Client: The surface this binder covers is a patch of strands and neighbouring loops, plus the C-terminal tail, on the molybdopterin synthase sulfur carrier subunit from Gammaproteobacteria.

The target sequence is: MIRVFLPSQLDDYTDRVRELEMELSAEEGKLLVLADVIAELERRYKGVAFRIVDEHGNIRRHIAMFVGDTMVRTLDAPLTGNSRVQIVGALSGG

The starting minibinder, 91 residues long, is: SNEIVKMSVDEAAALWQIMQTMINYLERKGINKEDIKILKERIERLENGELTKEDEKILREVFSKVYEKYGDELGFDEELKKFLEEFIKSN

In silico complex, binder last:
């Protein structure tokens, strides 16, 4: 089970769900990657992916993503079926 | 100290959130340009897992200054305020 932690900026899209679990697997010979988590989030919560990733597949500047203990910069970042994914956003109170 | 800071993912995420929020606020207001530069350099180091103990000392000074003057305008919730206040007080 992959554990995913979501920022409050997504509350309107997730009906305030901030923590969830996913069961994902990759095809044989392929890596499970962060893009697979984002795709599953979008399947569950329509419109959520665009809030955190732009039309070019880049993580938005006001968003940070962690896989395990490591901040990742791209959706190609590898993960396992038991990884922890944390997504955070800078506050608009700025 | 040049020693890399060891921190949990929750701590790193909170620190990132604080720094990026302060950067956004200061840039929008067009104020504290040197602090913006300091924050941008350190947030990049945090993102790369390269934040040092000396960086933490510098960040405590900047956070204290910005939070004291503009804290009510930054929009931090109680959890993030508590983390920030504890971070400022630690050595």

Consultant: Every structure and binding effect we discuss is predicted by computation, not measured. The binder's first helix lies across the patch, setting Trp16 against the target's His62, Ile63, Ala64, Met71, Val88 and Gly89. Its second helix meets the target's Met71 and Arg73. Each mutant is compared with the parent sequence, meaning the best binder so far.

Client: How does Y25L compare with the parent sequence in affinity?

Consultant: It is predicted to fall short. Tyr25, in the binder's first helix, has no lasting target contact, and leucine only grazes the target's Ser92, so the contacts leave the loss unexplained.

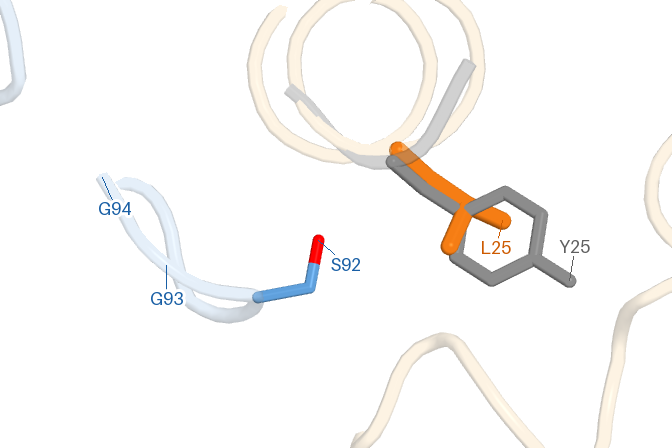
Y25L is shown near target Ser92, Gly93 and Gly94, with the old side chain gray, the new one orange and target residues blue. In every panel, a dashed line is a polar contact in that particular model; the text goes by what most predictions agree on, which may be fewer bonds.

Client: Does V9Y+F76V damage the interface?

Consultant: Yes, predicted binding suffers. Binder Tyr9 keeps valine's contacts with target Phe66 and Asp69 and adds hydrogen bonds to Asp69 and Gln86. However, the binder's loop residue 76 nearly loses target Leu91, and binder Asp10 loses its salt bridge to target Arg84. Those losses may outweigh the gains, which include new hydrogen bonds to the tail.

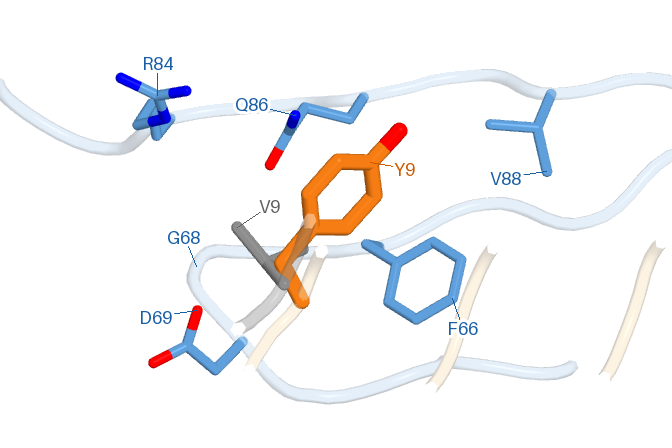
V9Y is shown with target Phe66, Asp69, Arg84 and Gln86.

Client: In what direction, if any, does W16Y move binding?

Consultant: Sharply downward, in the prediction. The mutant cannot be placed reliably on the target. Tryptophan's broad double ring spans the strands around target Ala64 and Val88, and the smaller tyrosine probably cannot fill that space.

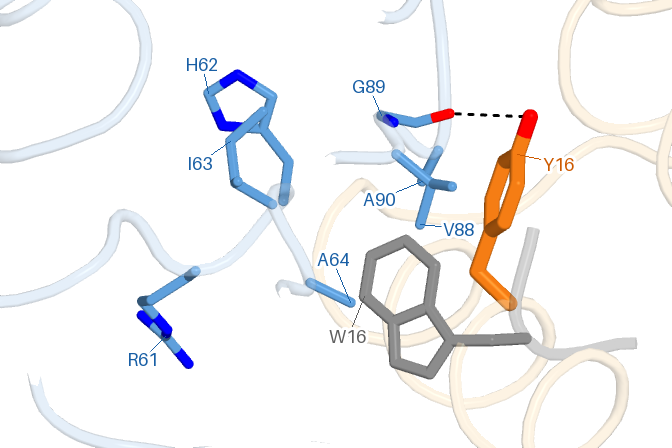
W16Y is shown with target His62, Ile63, Ala64, Val88 and Gly89.

Client: Is binding diminished in L74H+F76W?

Consultant: No, it is predicted to be about the same, so the parent sequence stays. Binder residue 74, in the third helix, skims target Leu91 either way, while Trp76 touches it less than phenylalanine does. New tail contacts from binder Asn24 and Tyr25 may compensate.

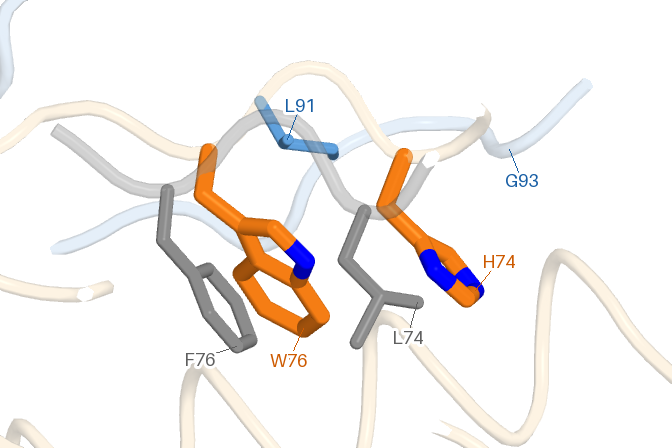
L74H+F76W is shown with target Leu91 and Gly93.

Client: Does A13M bind less well than the parent sequence?

Consultant: No, it is predicted to bind better, and it is carried forward. In the binder's first helix, Ala13 reaches only target Phe66, whereas methionine also reaches Gln86 and Val88. The longer nonpolar chain probably fills space over the strands, outweighing the loss of binder Asp10's salt bridge to target Arg84.

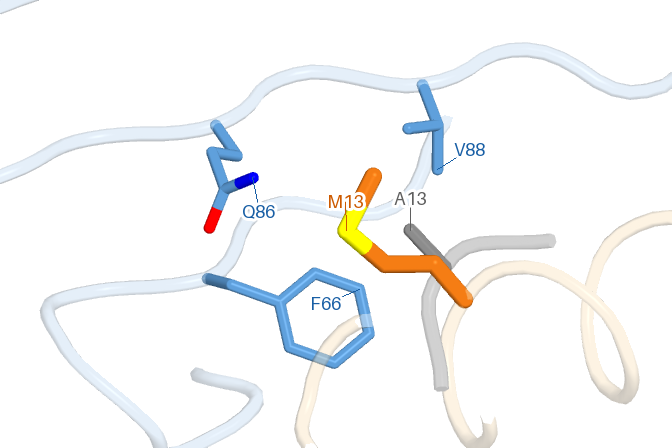
A13M is shown with target Phe66, Gln86 and Val88.

Client: Does Q17I+R28K+S64A bind more tightly or more loosely?

Consultant: Neither; modelled binding is about equal, and the mutations are not kept. Binder residue 17 trades a hydrogen bond to target Gly89's backbone for nonpolar contact with Val88. Binder Lys28, like the arginine, only brushes the tail, and binder residue 64 has no stable contact in either form.

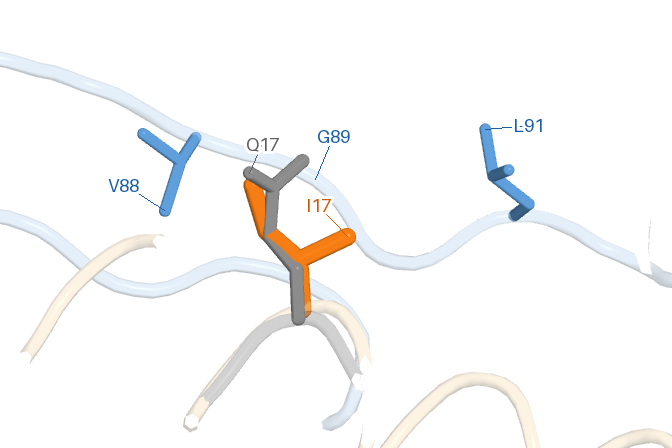
Q17I is shown with target Val88, Gly89 and Leu91.

Client: How does the affinity of Q17I+L46F compare?

Consultant: It is predicted to outperform the parent sequence by far, and replaces it. Binder Ile17 again exchanges the Gly89 hydrogen bond for a hydrophobic fit against target Val88. Binder residue 46, in the second helix, makes no steady contact before or after, but its neighbour Glu47 now rests against target Arg73. Phenylalanine may settle that helix, although neither mutation is tested alone.

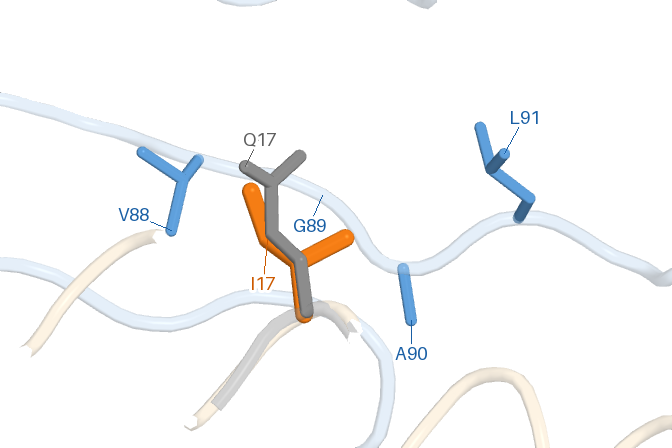
Q17I is shown with target Val88, Gly89, Ala90 and Leu91.

Client: Can you tell me whether T21S+Y25F+E54D harms the interface?

Consultant: It likely benefits binding, by the prediction, and all three join the parent sequence. Binder Ser21 keeps threonine's packing against target Leu91 and hydrogen bond to its backbone. Binder Phe25 lies against target Gly93, as tyrosine does by this stage, and binder residue 54 stays out of contact. The contacts do not account for the gain.

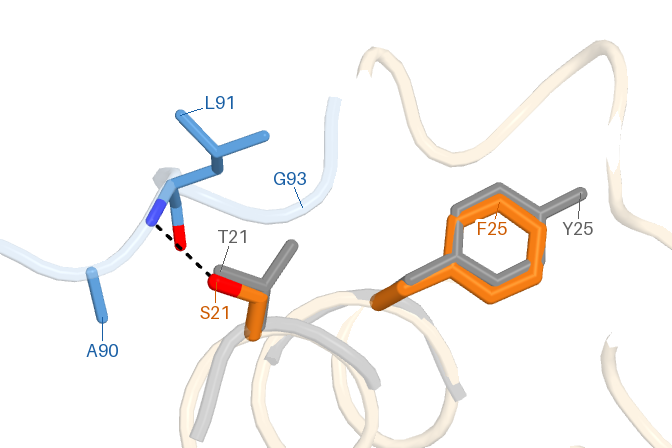
T21S+Y25F is shown with target Ala90, Leu91 and Gly93.

Client: Which way, if any, does M13I move binding?

Consultant: Computed binding stays put, and methionine is retained. Isoleucine covers the same target residues, Phe66, Gln86 and Val88, although binder Ala12 loses touch with Phe66. Either sizeable nonpolar chain seems to serve.

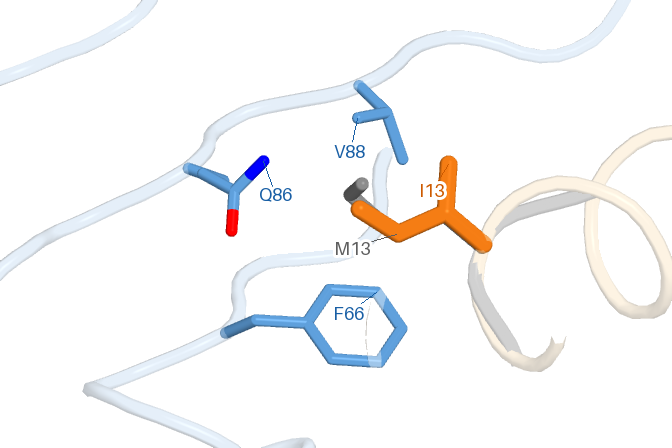
M13I is shown with target Phe66, Gln86 and Val88.

Client: Does R28E+K40T+E47D diminish binding?

Consultant: Yes, predicted binding is diminished. Binder residue 28 gives up its hydrogen bond to target Gly94's backbone and lies against Gly93. On the binder's second helix, Thr40 removes a positive charge near target Arg61, and Asp47 keeps the salt bridge to target Arg73. Glutamate may be repelled by the tail's terminal carboxylate, but its effect is not isolated.

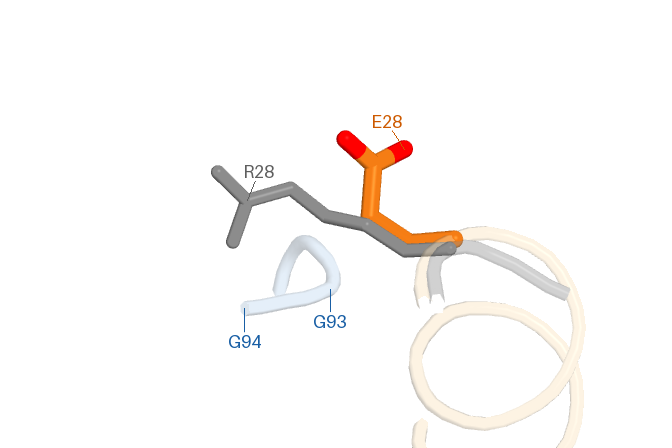
R28E is shown with target Gly93 and Gly94.

Client: Does S21I+I23E bind less well?

Consultant: Yes, far less well in the prediction, with no dependable bound arrangement. In the parent sequence, Ser21 hydrogen-bonds to target Leu91's backbone and Ile23 just reaches target Arg61. Isoleucine at 21 lacks a hydroxyl and may crowd the tail, while glutamate at 23 could disturb the binder's own packing.

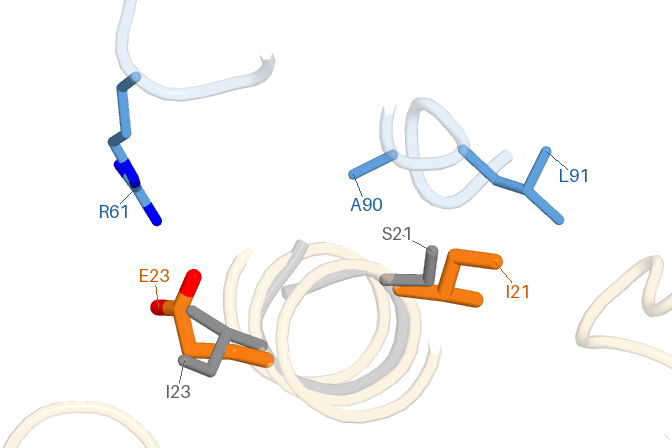
S21I+I23E is laid onto the parent sequence's pose beside target Arg61, Ala90 and Leu91.

Client: Is R28S a tighter or a looser binder?

Consultant: Neither; it is expected to bind about as well, and arginine stays. Serine touches target Gly93 instead of bonding to Gly94, and binder Phe25 loses its Gly93 contact. That hold on the tail's tip appears dispensable.

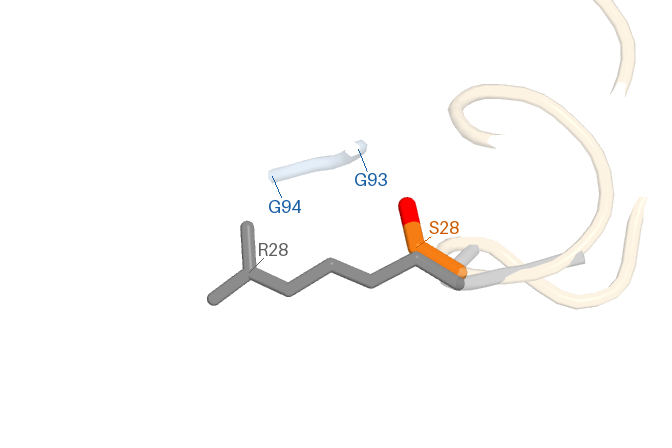
R28S is shown with target Gly93 and Gly94.

Client: How does R28K alone compare with the parent sequence?

Consultant: It matches closely in predicted affinity and is not adopted. Lysine only skims target Ser92, Gly93 and Gly94, again suggesting that arginine's hydrogen bond adds little.

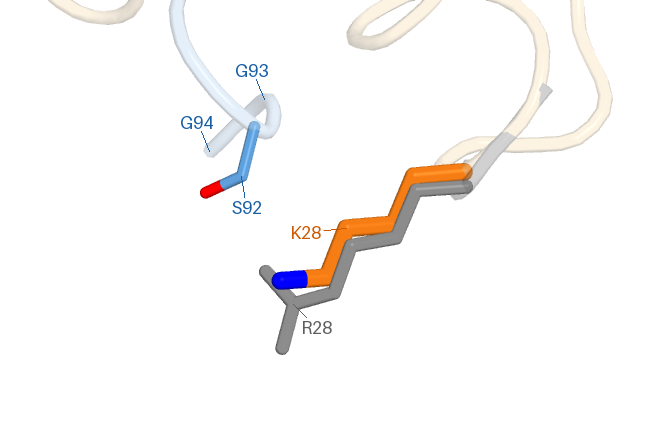
R28K is shown with target Ser92, Gly93 and Gly94.

Client: Is the interface damaged by Q20L+E44W+E47D?

Consultant: Yes, predicted binding suffers greatly, and no convincing complex emerges. In the parent sequence, Gln20 rests on target Ala90, while Glu44 and Glu47 pair with target Arg73. Replacing one acid with bulky tryptophan and shortening the other may undo that pairing, though Q20L could also contribute.

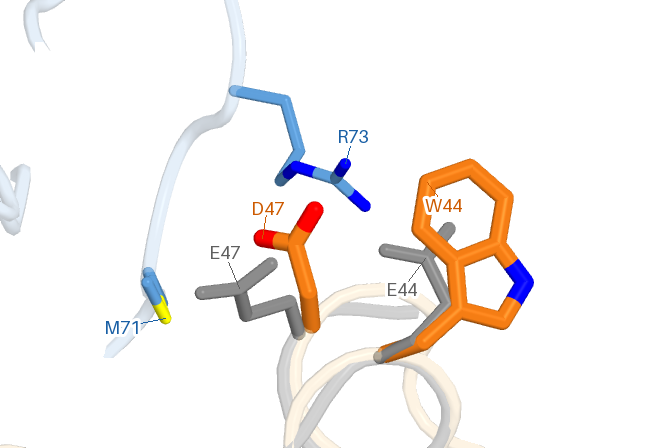
E44W+E47D is laid onto the parent sequence's pose beside target Met71 and Arg73.

Client: In what direction, if any, does A12F+F76R take binding?

Consultant: Steeply downward, as modelled. Binder Phe12 adds target Met71 to alanine's contact with Phe66, but binder Arg76 leaves target Leu91. The binder shifts, and its Asn24, Phe25 and Arg28 lose tail contacts. Bulk at 12 may lever it aside, and a charged residue at 76 probably suits leucine poorly.

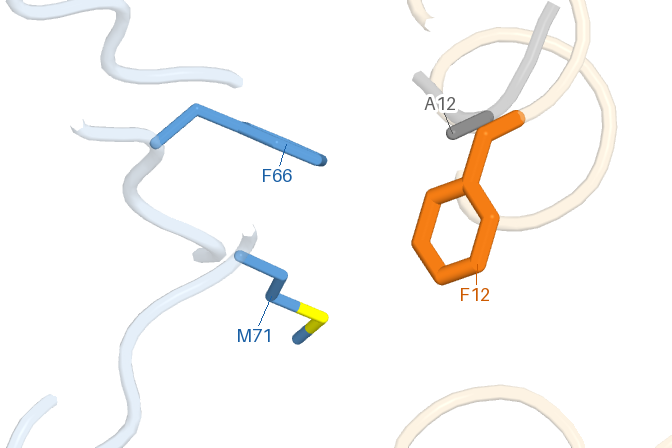
A12F is shown with target Phe66 and Met71.

Client: Is binding reduced in E27K+E44N+E47R?

Consultant: Yes, it is predicted to be greatly reduced. The salt bridges from binder Glu27 to target Arg61 and from binder Glu44 and Glu47 to target Arg73 disappear, though Arg47 still touches target Met71. Positive charges probably fit badly beside these arginines.

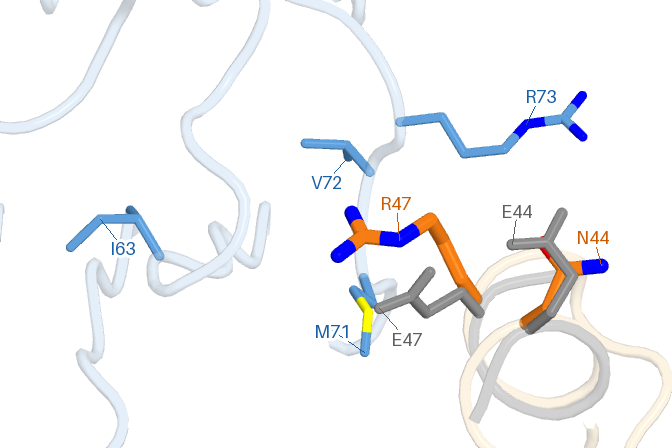
E44N+E47R is shown with target Ile63, Met71, Val72 and Arg73.

Client: Which design comes out best overall?

Consultant: The one carrying A13M+Q17I+T21S+Y25F+L46F+E54D, which has a confidently modelled interface and is predicted to bind far better than the start.

Its sequence is: SNEIVKMSVDEAMALWIIMQSMINFLERKGINKEDIKILKERIERFENGELTKDDEKILREVFSKVYEKYGDELGFDEELKKFLEEFIKSN

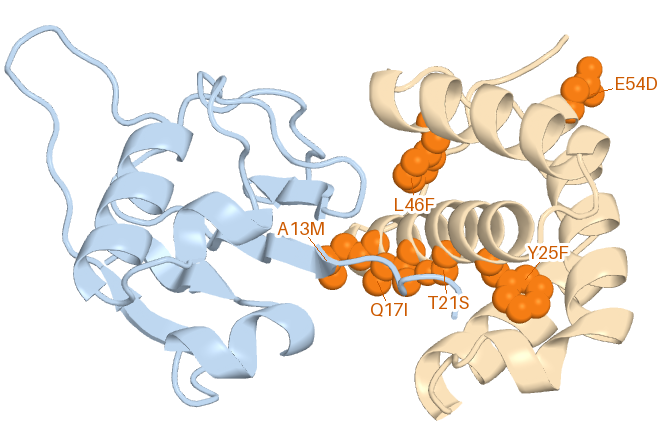
The final complex is shown with the target pale blue, the binder pale orange and the side chains that differ from the start as orange spheres.

Client: What does this target want from a binder?

Consultant: The predictions favor a nonpolar face over the target's strands: tryptophan at binder position 16, methionine or isoleucine at 13, and isoleucine at 17, whose gain appears together with Phe46. Beside target Leu91, they favor serine or threonine at binder position 21 and an aromatic residue at 76. Acids at binder positions 27, 44 and 47 complement target Arg61 and Arg73, while position 28 accepts arginine, lysine or serine.

They argue against tyrosine at 16 and leucine at 25. Less certainly, because these mutations come in combinations, they also discourage bulk at 12 or 21, valine or arginine at 76, glutamate at 28, and removing the acids that face the target's arginines.